Designing a minibinder against bifunctional protein FolD

The binder covers a surface of FolD where several helices and their neighbouring loops lie beside a stretch of strands. Nonpolar side chains are exposed there, among several positively charged arginines.

Target sequence: MVAHAATCLDGKSLAQSIERQLADHVRTFQAQWGRSPGLAVLRVGNDPASAVYVRAKEQACSRVGIQSFGAHLPATITEAALLAKITELNQDERVDGILLQLPLPPHLDPRPLLYAIHPDKDVDGLHPENLGRLVRDEPGLRSCTPAGVMQLLAAYGIDVVGRSAVVVGRSILVGKPLALMLLSANATVTIAHSRSRELASITRSAEILVTAMGQPRRITADMIRPGAVVIDVGINRIQRPDGKSSLWGDVDYEAARAVASYITPVPGGVGPMTVAMLLHNTVWSYCRRHNWQQPLLSLTSMPPAP

Starting binder, 76 residues: NSSFEFSEEQIFYLELFLDFLDDPFWNDNGGDISEDNYLDEFMDYLSERGIDPEEFEKYLNDDFEDFMLDLFYMFF

Predicted structure:
């Protein structure tokens, strides 16, 4: 009497596989062209959490052979001086990606600074031009989390063509770009959100259900179509009775895994993909600058298991 | 603009924690670590490096532990 259990969409293993493939490509490209891909992570001020996040990204760069060109800028830097630094990095041929680590000091508005990053070096994929390229189905840098979800689907051989895909969440960071990526892949897409009427009816229609709503375990098993693919993007902090924190997804995982065909865990699903896709975007940008036209950096041909 | 304020000692431990999270051991053994045991695993890691885990524990507060959990979820 073995209960049904969904196949785990293992984002940690996929992220490691992506990083190994990127490292192999970088070694080949360095041998061929005499330089590594370059990423500049700019940190402004003295926020210690930002320092740790930047170090984690620089460690990831080191694992794959991406060269770091970042800078630690004083908390007192003016907007004009920071714009000048971004312009310098935009023009630096050694730099293929630029990332501005948030938060910024309170006197700096992040919007004009993020928009000053050249779209072809916008490895977070959030510049309006890259969002426009996505809408137009044009080549361009894509935001890391939604691209990571698409890689998970591809790696596990999940065909989205013509399938009902429901995205619960409409943020510019995840829901909107992911819905457009699914549409570009020929899914029939519905975007739902907190103001949607009869949400459970909408989610039960999904062959592919993606949750990015920021509500712990809001999606229950009775809201999931039997055999659906379930992608949980949410990460929600919960304080347990013993005073310790837990991080929960948007989906009631244990109940949902009895109904779904595939499910991401939290942790180990979408989260690990975000850094891997940052590295991918950096190498992809490098390849475009060298007029490399082979799809060797596409991981869609990477099967999940034989 | 609200920000974390970590002591120099907490930053030292966070840098070691990043090294712990990135350790190749977890490439094959990632299923053995979870949000319920990662701090115990990290304290064993500190002990192996000659660093007293009881000293580390003195710096665990809610904000610091919340941040460590966020980092754990970045890697796992």
């Amino acid at each position: 009497m073995v209960a049904h259990a969904a196949t785990c969409l293992d984002g940690k293993s996929l992220a490691q596989s992506i990083e190994r493939q990127l490292a192999d490509h970088v070694r080949t490209f360095q041998a061929q062209w005499g330089r590594s891909p370059g990423l500049a992570v700019l940190r402004v001020g003295n926020d210690p959490a930002s320092a740790v996040y930047v170090r984690a990204k620089e460690q990831a760069c080191s694992r794959v052979g991406i060269q770091s060109f970042g800078a630690h800028l004083p908390a007192t830097i003016t907007e004009a001086a920071l714009l000048a630094k971004i312009t310098e990095l935009n023009q630096d041929e050694r730099v293929d990606g630029i990332l501005l680590q948030l938060p910024l000091p309170p006197h700096l508005d992040p919007r004009p600074l993020l928009y000053a990053i050249h779209p072809d070096k916008d490895v977070d994929g959030l510049h309006p031009e890259n969002l426009g390229r996505l809408v137009r189905d044009e080549p361009g840098l894509r935001s890391c989390t939604p691209a990571g979800v698409m890689q998970l689907l591809a790696a596990y051989g999940i065909d989205v063509v013509g399938r009902s895909a429901v995205v619960v969440g409409r943020s510019i960071l995840v829901g909107k770009p992911l819905a457009l990526m699914l549409l570009s892949a020929n899914a029939t897409v519905t975007i739902a959100h907190s103001r949607s009427r009869e949400l459970a009816s909408i989610t039960r229609s999904a062959e592919i259900l993606v949750t990015a709503m920021g509500q712990p375990r809001r999606i229950t098993a009775d809201m999931i179509r039997p055999g659906a693919v379930v992608i949980d993007v949410g990460i929600n902090r919960i304080q347990r009775p013993d005073g310790k924190s837990s991080l929960w997804g948007d989906v009631d995982y244990e109940a949902a895994r009895a109904v779904a065909s595939y499910i991401t865990p939290v942790p180990g699903g979408v989260g690990p993909m975000t850094v891997a896709m940052l590295l991918h975007n950096t190498v992809w940008s490098y390849c475009r600058r060298h007029n490399w036209q082979q799809p060797l950096l596409s991981l869609t041909s990477m099967p999940p298991a034989p | 603009n609200s920000s974390f304020e970590f002591s120099e000692e907490q930053i030292f431990y966070l840098e070691l924690f990043l090294d712990f999270l990135d350790d190749p051991f977890w490439n094959d053994n990632g299923g053995d670590i979870s949000e319920d045991n990662y701090l115990d695993e990290f304290m064993d890691y500190l002990s192996e490096r000659g660093i007293d885990p009881e000293e580390f524990e003195k710096y665990l507060n809610d904000d610091f532990e919340d941040f460590m959990l966020d980092l754990f979820y970045m890697f796992f």

The binder's first and fourth helices meet a nonpolar patch around target V52 and Y53, while its acidic side chains pair with target R55, R63, R237 and R240. All structures and changes in binding here come from computation, not experiment.

Trial 1. Is D19P/E35K a favourable change to the starting design?

Result: No, it is predicted to be unfavourable. Binder D19 originally forms a salt bridge with target R55 and a hydrogen bond with Q59, while binder E35 bonds to target S246 and the L247 backbone. The variant cannot be placed reliably. Proline may disrupt the first helix, and lysine may be repelled by nearby positive charge.

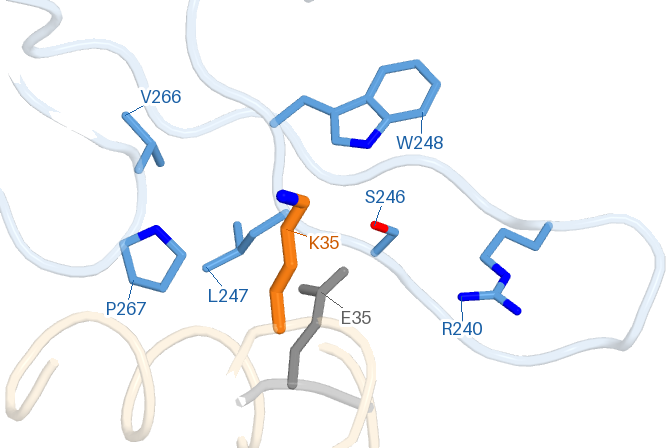
E35K near target R240, S246 and L247, with the old side chain gray, the new one orange and target residues blue. Throughout, dashed lines are the polar contacts of just the one model drawn; some don't hold up in repeat predictions, and the text doesn't count them.

Trial 2. Is it true that D70T/L71F would leave binding unaffected?

Result: No, predicted binding drops. In the fourth helix, D70 pairs with target R237, and L71 rests on target V52 and Y53. The new binding geometry is uncertain, so lost charge and crowding by the ring are only possible explanations.

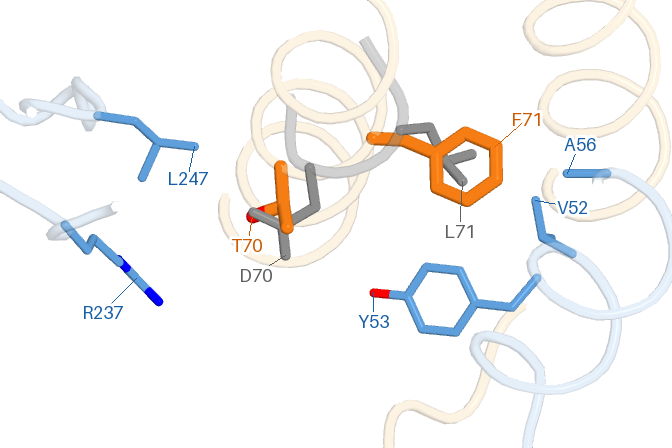
D70T/L71F beside target V52, Y53 and R237.

Trial 3. What is E15Y/E35Q likely to do to binding?

Result: Enhance it greatly, by prediction, and this becomes the running best. Binder Y15 gives up glutamate's salt bridge to target R55 but still lies against that residue and now reaches V52. Binder Q35 keeps the hydrogen bond to the target's L247 backbone, losing the one to S246. Binder D19 also loses its bridge to target R55. Covering nonpolar surface with a ring may outweigh these losses, though neither edit is tested alone.

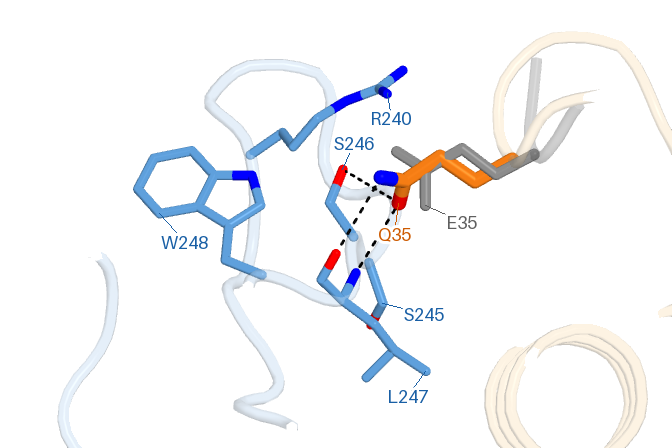
E35Q beside target S246 and L247.

Trial 4. Is binding increased, decreased or unchanged by F4Y/L14F?

Result: About unchanged in the prediction, so neither edit is kept. Binder F4 sits against target A49, which Y4 only grazes. Binder F14 touches target V52 as leucine does, so the larger side chain finds no new partner.

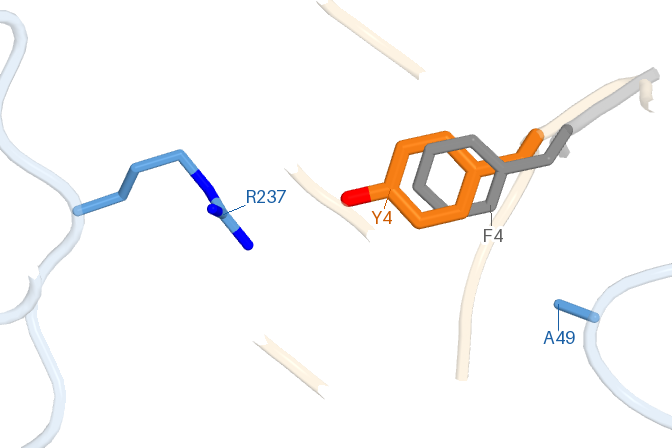
F4Y near target A49 and R237.

Trial 5. Does D70V/Y73S compromise recognition of the target?

Result: No, predicted recognition is essentially unaffected, and the running best stands. Binder V70 trades a salt bridge with target R237 for packing against Y53 and R237. Binder S73 loses tyrosine's hydrogen bond to the target's L247 backbone and its close fit against L247, V266 and P267. New packing, including binder Q35 against target P267, may compensate.

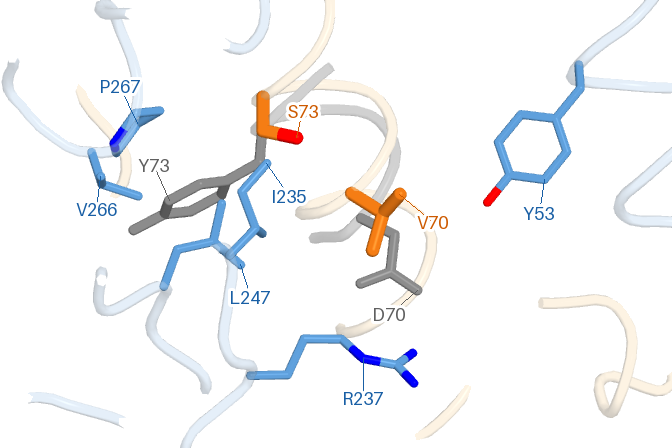
D70V/Y73S among target Y53, R237, L247 and P267.

Trial 6. Could you say whether Y15M/D22S favours binding?

Result: It does not; computed binding is weaker. Binder M15 still touches target V52 and R55, while binder S22 loses aspartate's salt bridge to target R63. Either that loss or the exchange of a flat ring for a flexible chain could be responsible.

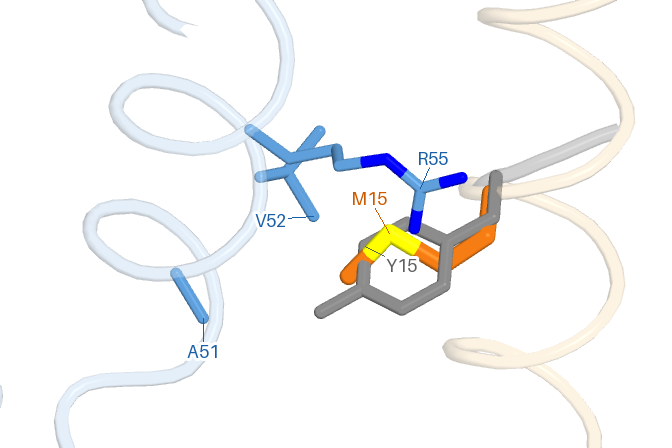
Y15M beside target A51, V52 and R55.

Trial 7. Would L14F/Y15L leave binding as it is?

Result: No, binding is expected to fall. Binder F14 stays on target V52, but binder L15 reaches only target R55. Since L14F appears tolerated in trial 4, losing tyrosine's reach to target V52 is the likelier cause.

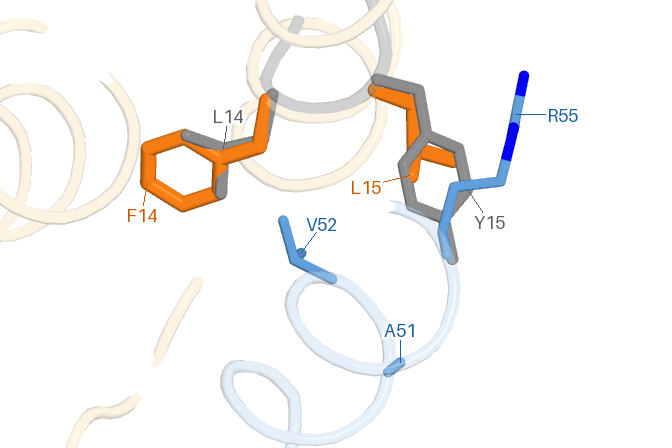
L14F/Y15L beside target V52 and R55.

Trial 8. What would you expect F6Y/D36Q to do?

Result: It is predicted to diminish binding. Either ring at binder position 6 rests on target P48, but neutral Q36 loses the loop's salt bridge to target R240 and finds no lasting partner. This suggests that the charge pair matters.

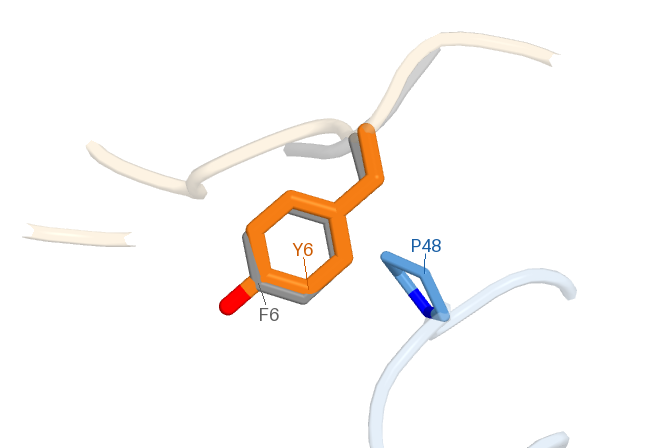
F6Y beside target P48.

Trial 9. How would you classify the effect of Y15L/D66E?

Result: Predicted binding is greatly decreased. Binder L15 again misses target V52. Binder E66 retains the salt bridge to target R237 but loses a backbone-mediated hydrogen bond with it and another bond to target S245. The extra methylene may spoil a close polar fit, adding to the cost of removing tyrosine.

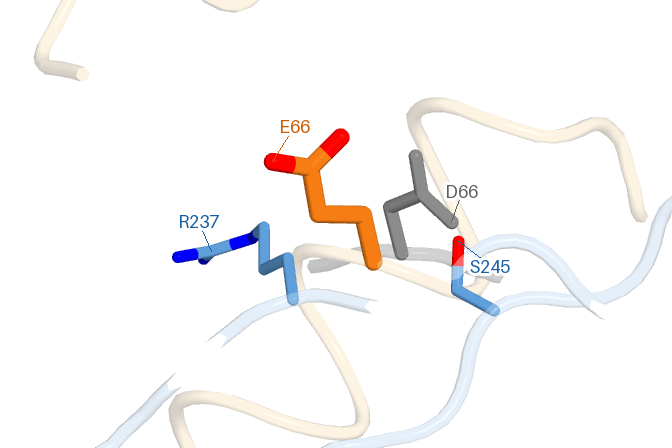
D66E beside target R237 and S245.

Trial 10. Does S3L/N27Q impair recognition?

Result: Yes, modelled recognition suffers. Binder S3 only brushes target D47, and L3 makes no persistent contact. Binder N27 touches and hydrogen-bonds to target Q16, whereas Q27 makes a backbone hydrogen bond with target K12. That may be a poor exchange, or an exposed leucine may be costly.

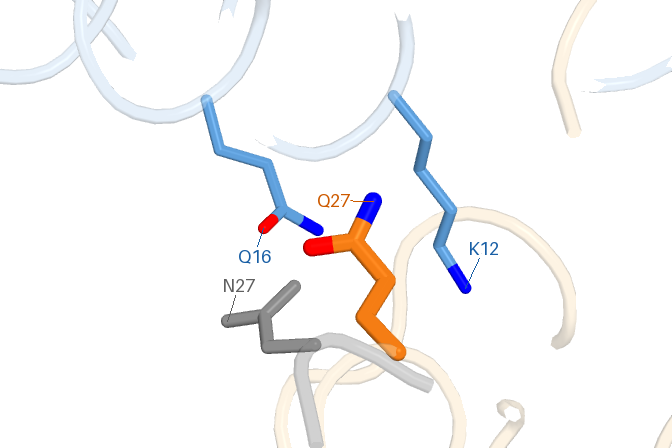
N27Q near target K12 and Q16.

Trial 11. Is Q35R/D36E a favourable change?

Result: No, the prediction is unfavourable. Binder R35 loses the hydrogen bond to the target's L247 backbone, and binder E36 loses the bridge to target R240 despite keeping its charge. Side-chain length, as well as charge, seems to matter in this loop.

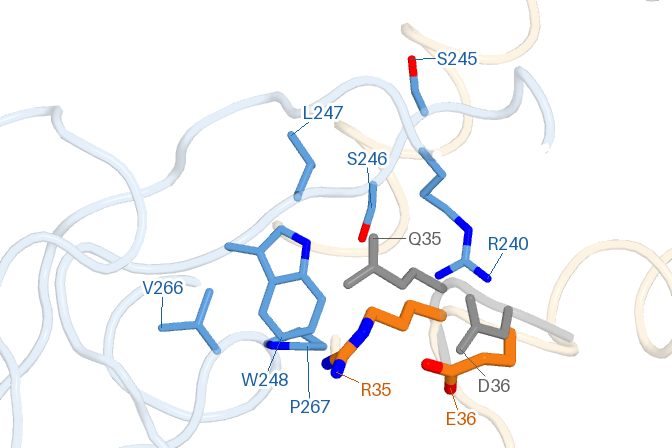
Q35R/D36E near target R240, S246 and L247.

Trial 12. Is it true that D22S/P24L would make no difference?

Result: No, predicted binding rises sharply, and both edits join the running best. Binder S22 replaces the salt bridge to target R63 with a hydrogen bond and rests against Q59. Binder L24, like the proline, has no stable contact with the target. Nearby, however, binder L18 and F25 gain backbone hydrogen bonds with target Q59 and Q16 respectively, and F25 meets target A15, while binder N27 leaves target Q16. Since D22S also appears in the unsuccessful trial 6, serine is no guarantee of improvement. Removing proline may let the helix settle into a position where serine fits.

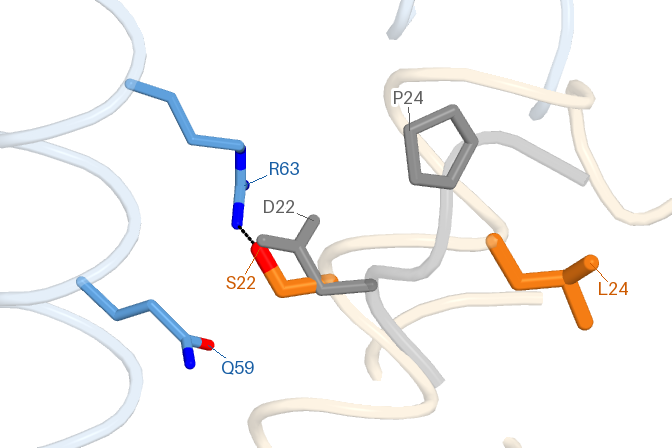
D22S/P24L with target Q59 and R63.

Trial 13. What is I11T/S22K likely to do to binding?

Result: Diminish it severely, according to the prediction. Binder T11 loses isoleucine's nonpolar contact with target P48. Binder K22 only skims target Q59 and R63, without serine's hydrogen bond. A long, positive side chain plausibly suits this spot beside an arginine poorly, though either edit may contribute.

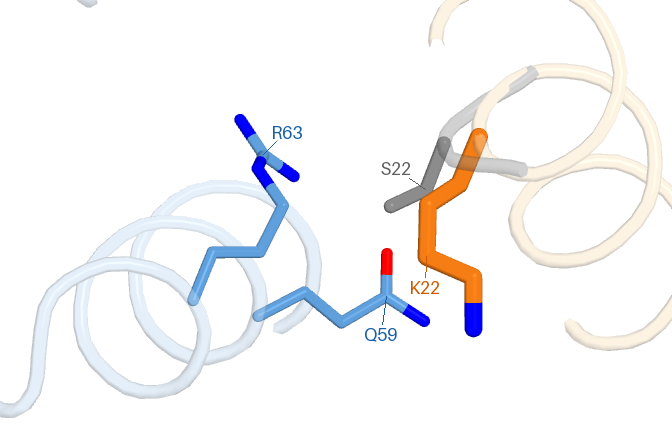
S22K beside target Q59 and R63.

Trial 14. Does W26S/D36S leave binding increased, decreased or unchanged?

Result: Greatly decreased, as computed. Binder W26 spreads across target E19, R20 and R63, with backbone hydrogen bonds to Q16 and R20; serine retains only a glancing contact with R63. Binder S36 also loses the bridge to target R240, so two separate anchors appear to go at once.

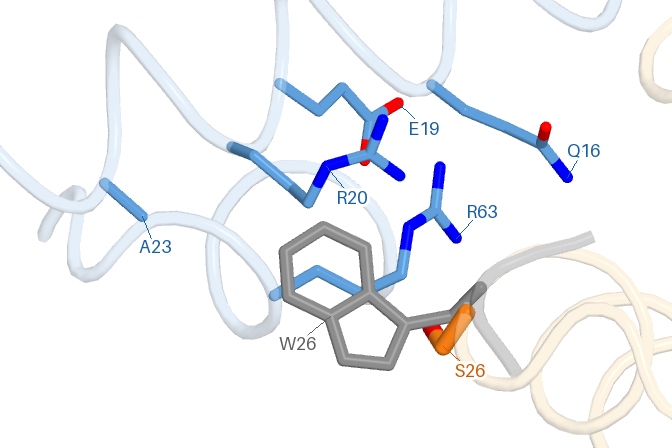
W26S among target Q16, E19, R20 and R63.

Trial 15. Does F25K/M74S compromise recognition?

Result: Yes, predicted recognition is badly compromised. Binder K25 gains a salt bridge to target E19, but loses the ring's packing against A15 and R63 and brings positive charge close to that arginine. Binder S74 gives up methionine's contacts with target Y53, A56 and V275. The new charge pair apparently cannot repay these costs.

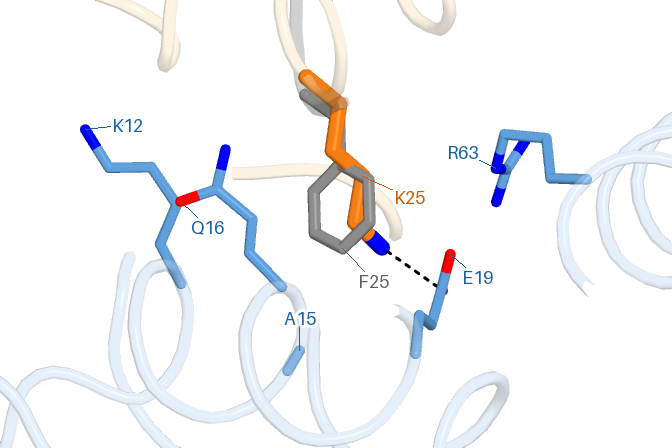
F25K among target A15, Q16, E19 and R63.

Trial 16. Would you call M74D/F75S favourable for binding?

Result: No, it is modelled as unfavourable. Binder D74 loses methionine's packing and puts a charge near nonpolar target surface. Binder position 75 touches the target only lightly before and after, making position 74 the likelier source of the drop.

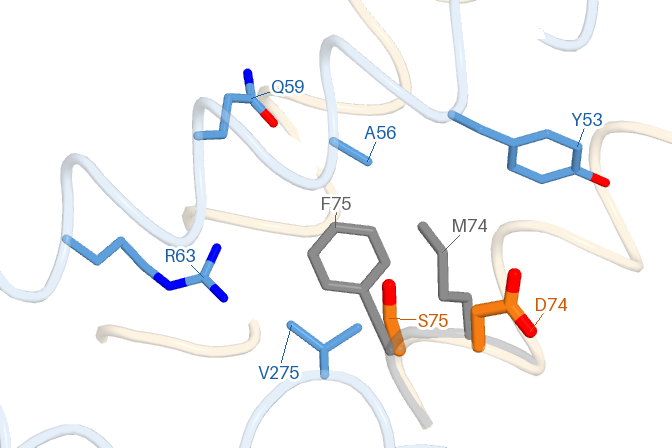
M74D/F75S near target Y53, A56 and V275.

Trial 17. Is binding unaffected by L18F/F76Y?

Result: No, predicted binding drops steeply. Binder F18 loses leucine's contact with target V52 and the backbone hydrogen bond with Q59, while binder S22 loses its hold on target Q59 and R63. Binder Y76 keeps its backbone bond to target G268 and adds contact with K12. The bulkier ring at position 18 may therefore be displacing the first helix.

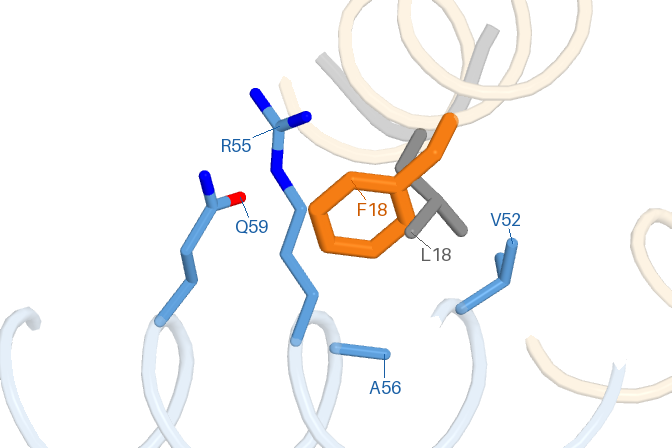
L18F among target V52, R55, A56 and Q59.

The best design overall comes from trial 12 and carries E15Y/D22S/P24L/E35Q. It is predicted to bind far better than the start, with a confidently modelled interface.

Final sequence: NSSFEFSEEQIFYLYLFLDFLSDLFWNDNGGDISQDNYLDEFMDYLSERGIDPEEFEKYLNDDFEDFMLDLFYMFF

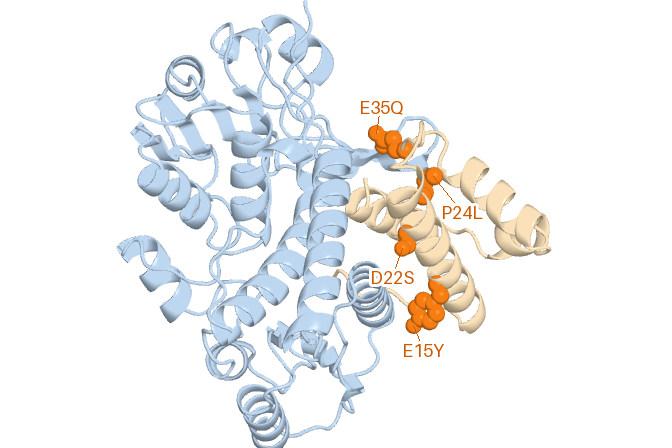
The final complex, with the target pale blue, the binder pale orange and side chains that differ from the start as orange spheres.

What, then, does this target want? The predictions favour nonpolar cover over target P48, V52, Y53 and A56, supplied by binder I11, L14, Y15, L18, F67, L71 and M74. In particular, they favour tyrosine at binder position 15, leucine at 18 and methionine at 74. Further along the first helix, they favour a small hydrogen-bonding residue at 22 together with leucine in place of proline at 24, and large aromatics at 25 and 26 against target E19 and R63. Facing the target's strands, they favour glutamine at binder position 35 and short aspartates at 36 and 66, paired with target R240 and R237.

Because the edits come in pairs, these individual preferences remain inferences. With that caution, the predictions argue against proline in the first helix, positive charge at binder positions 22, 25 and 35, extra bulk at 18, longer acids at 36 and 66, and small polar replacements for I11, W26 or M74.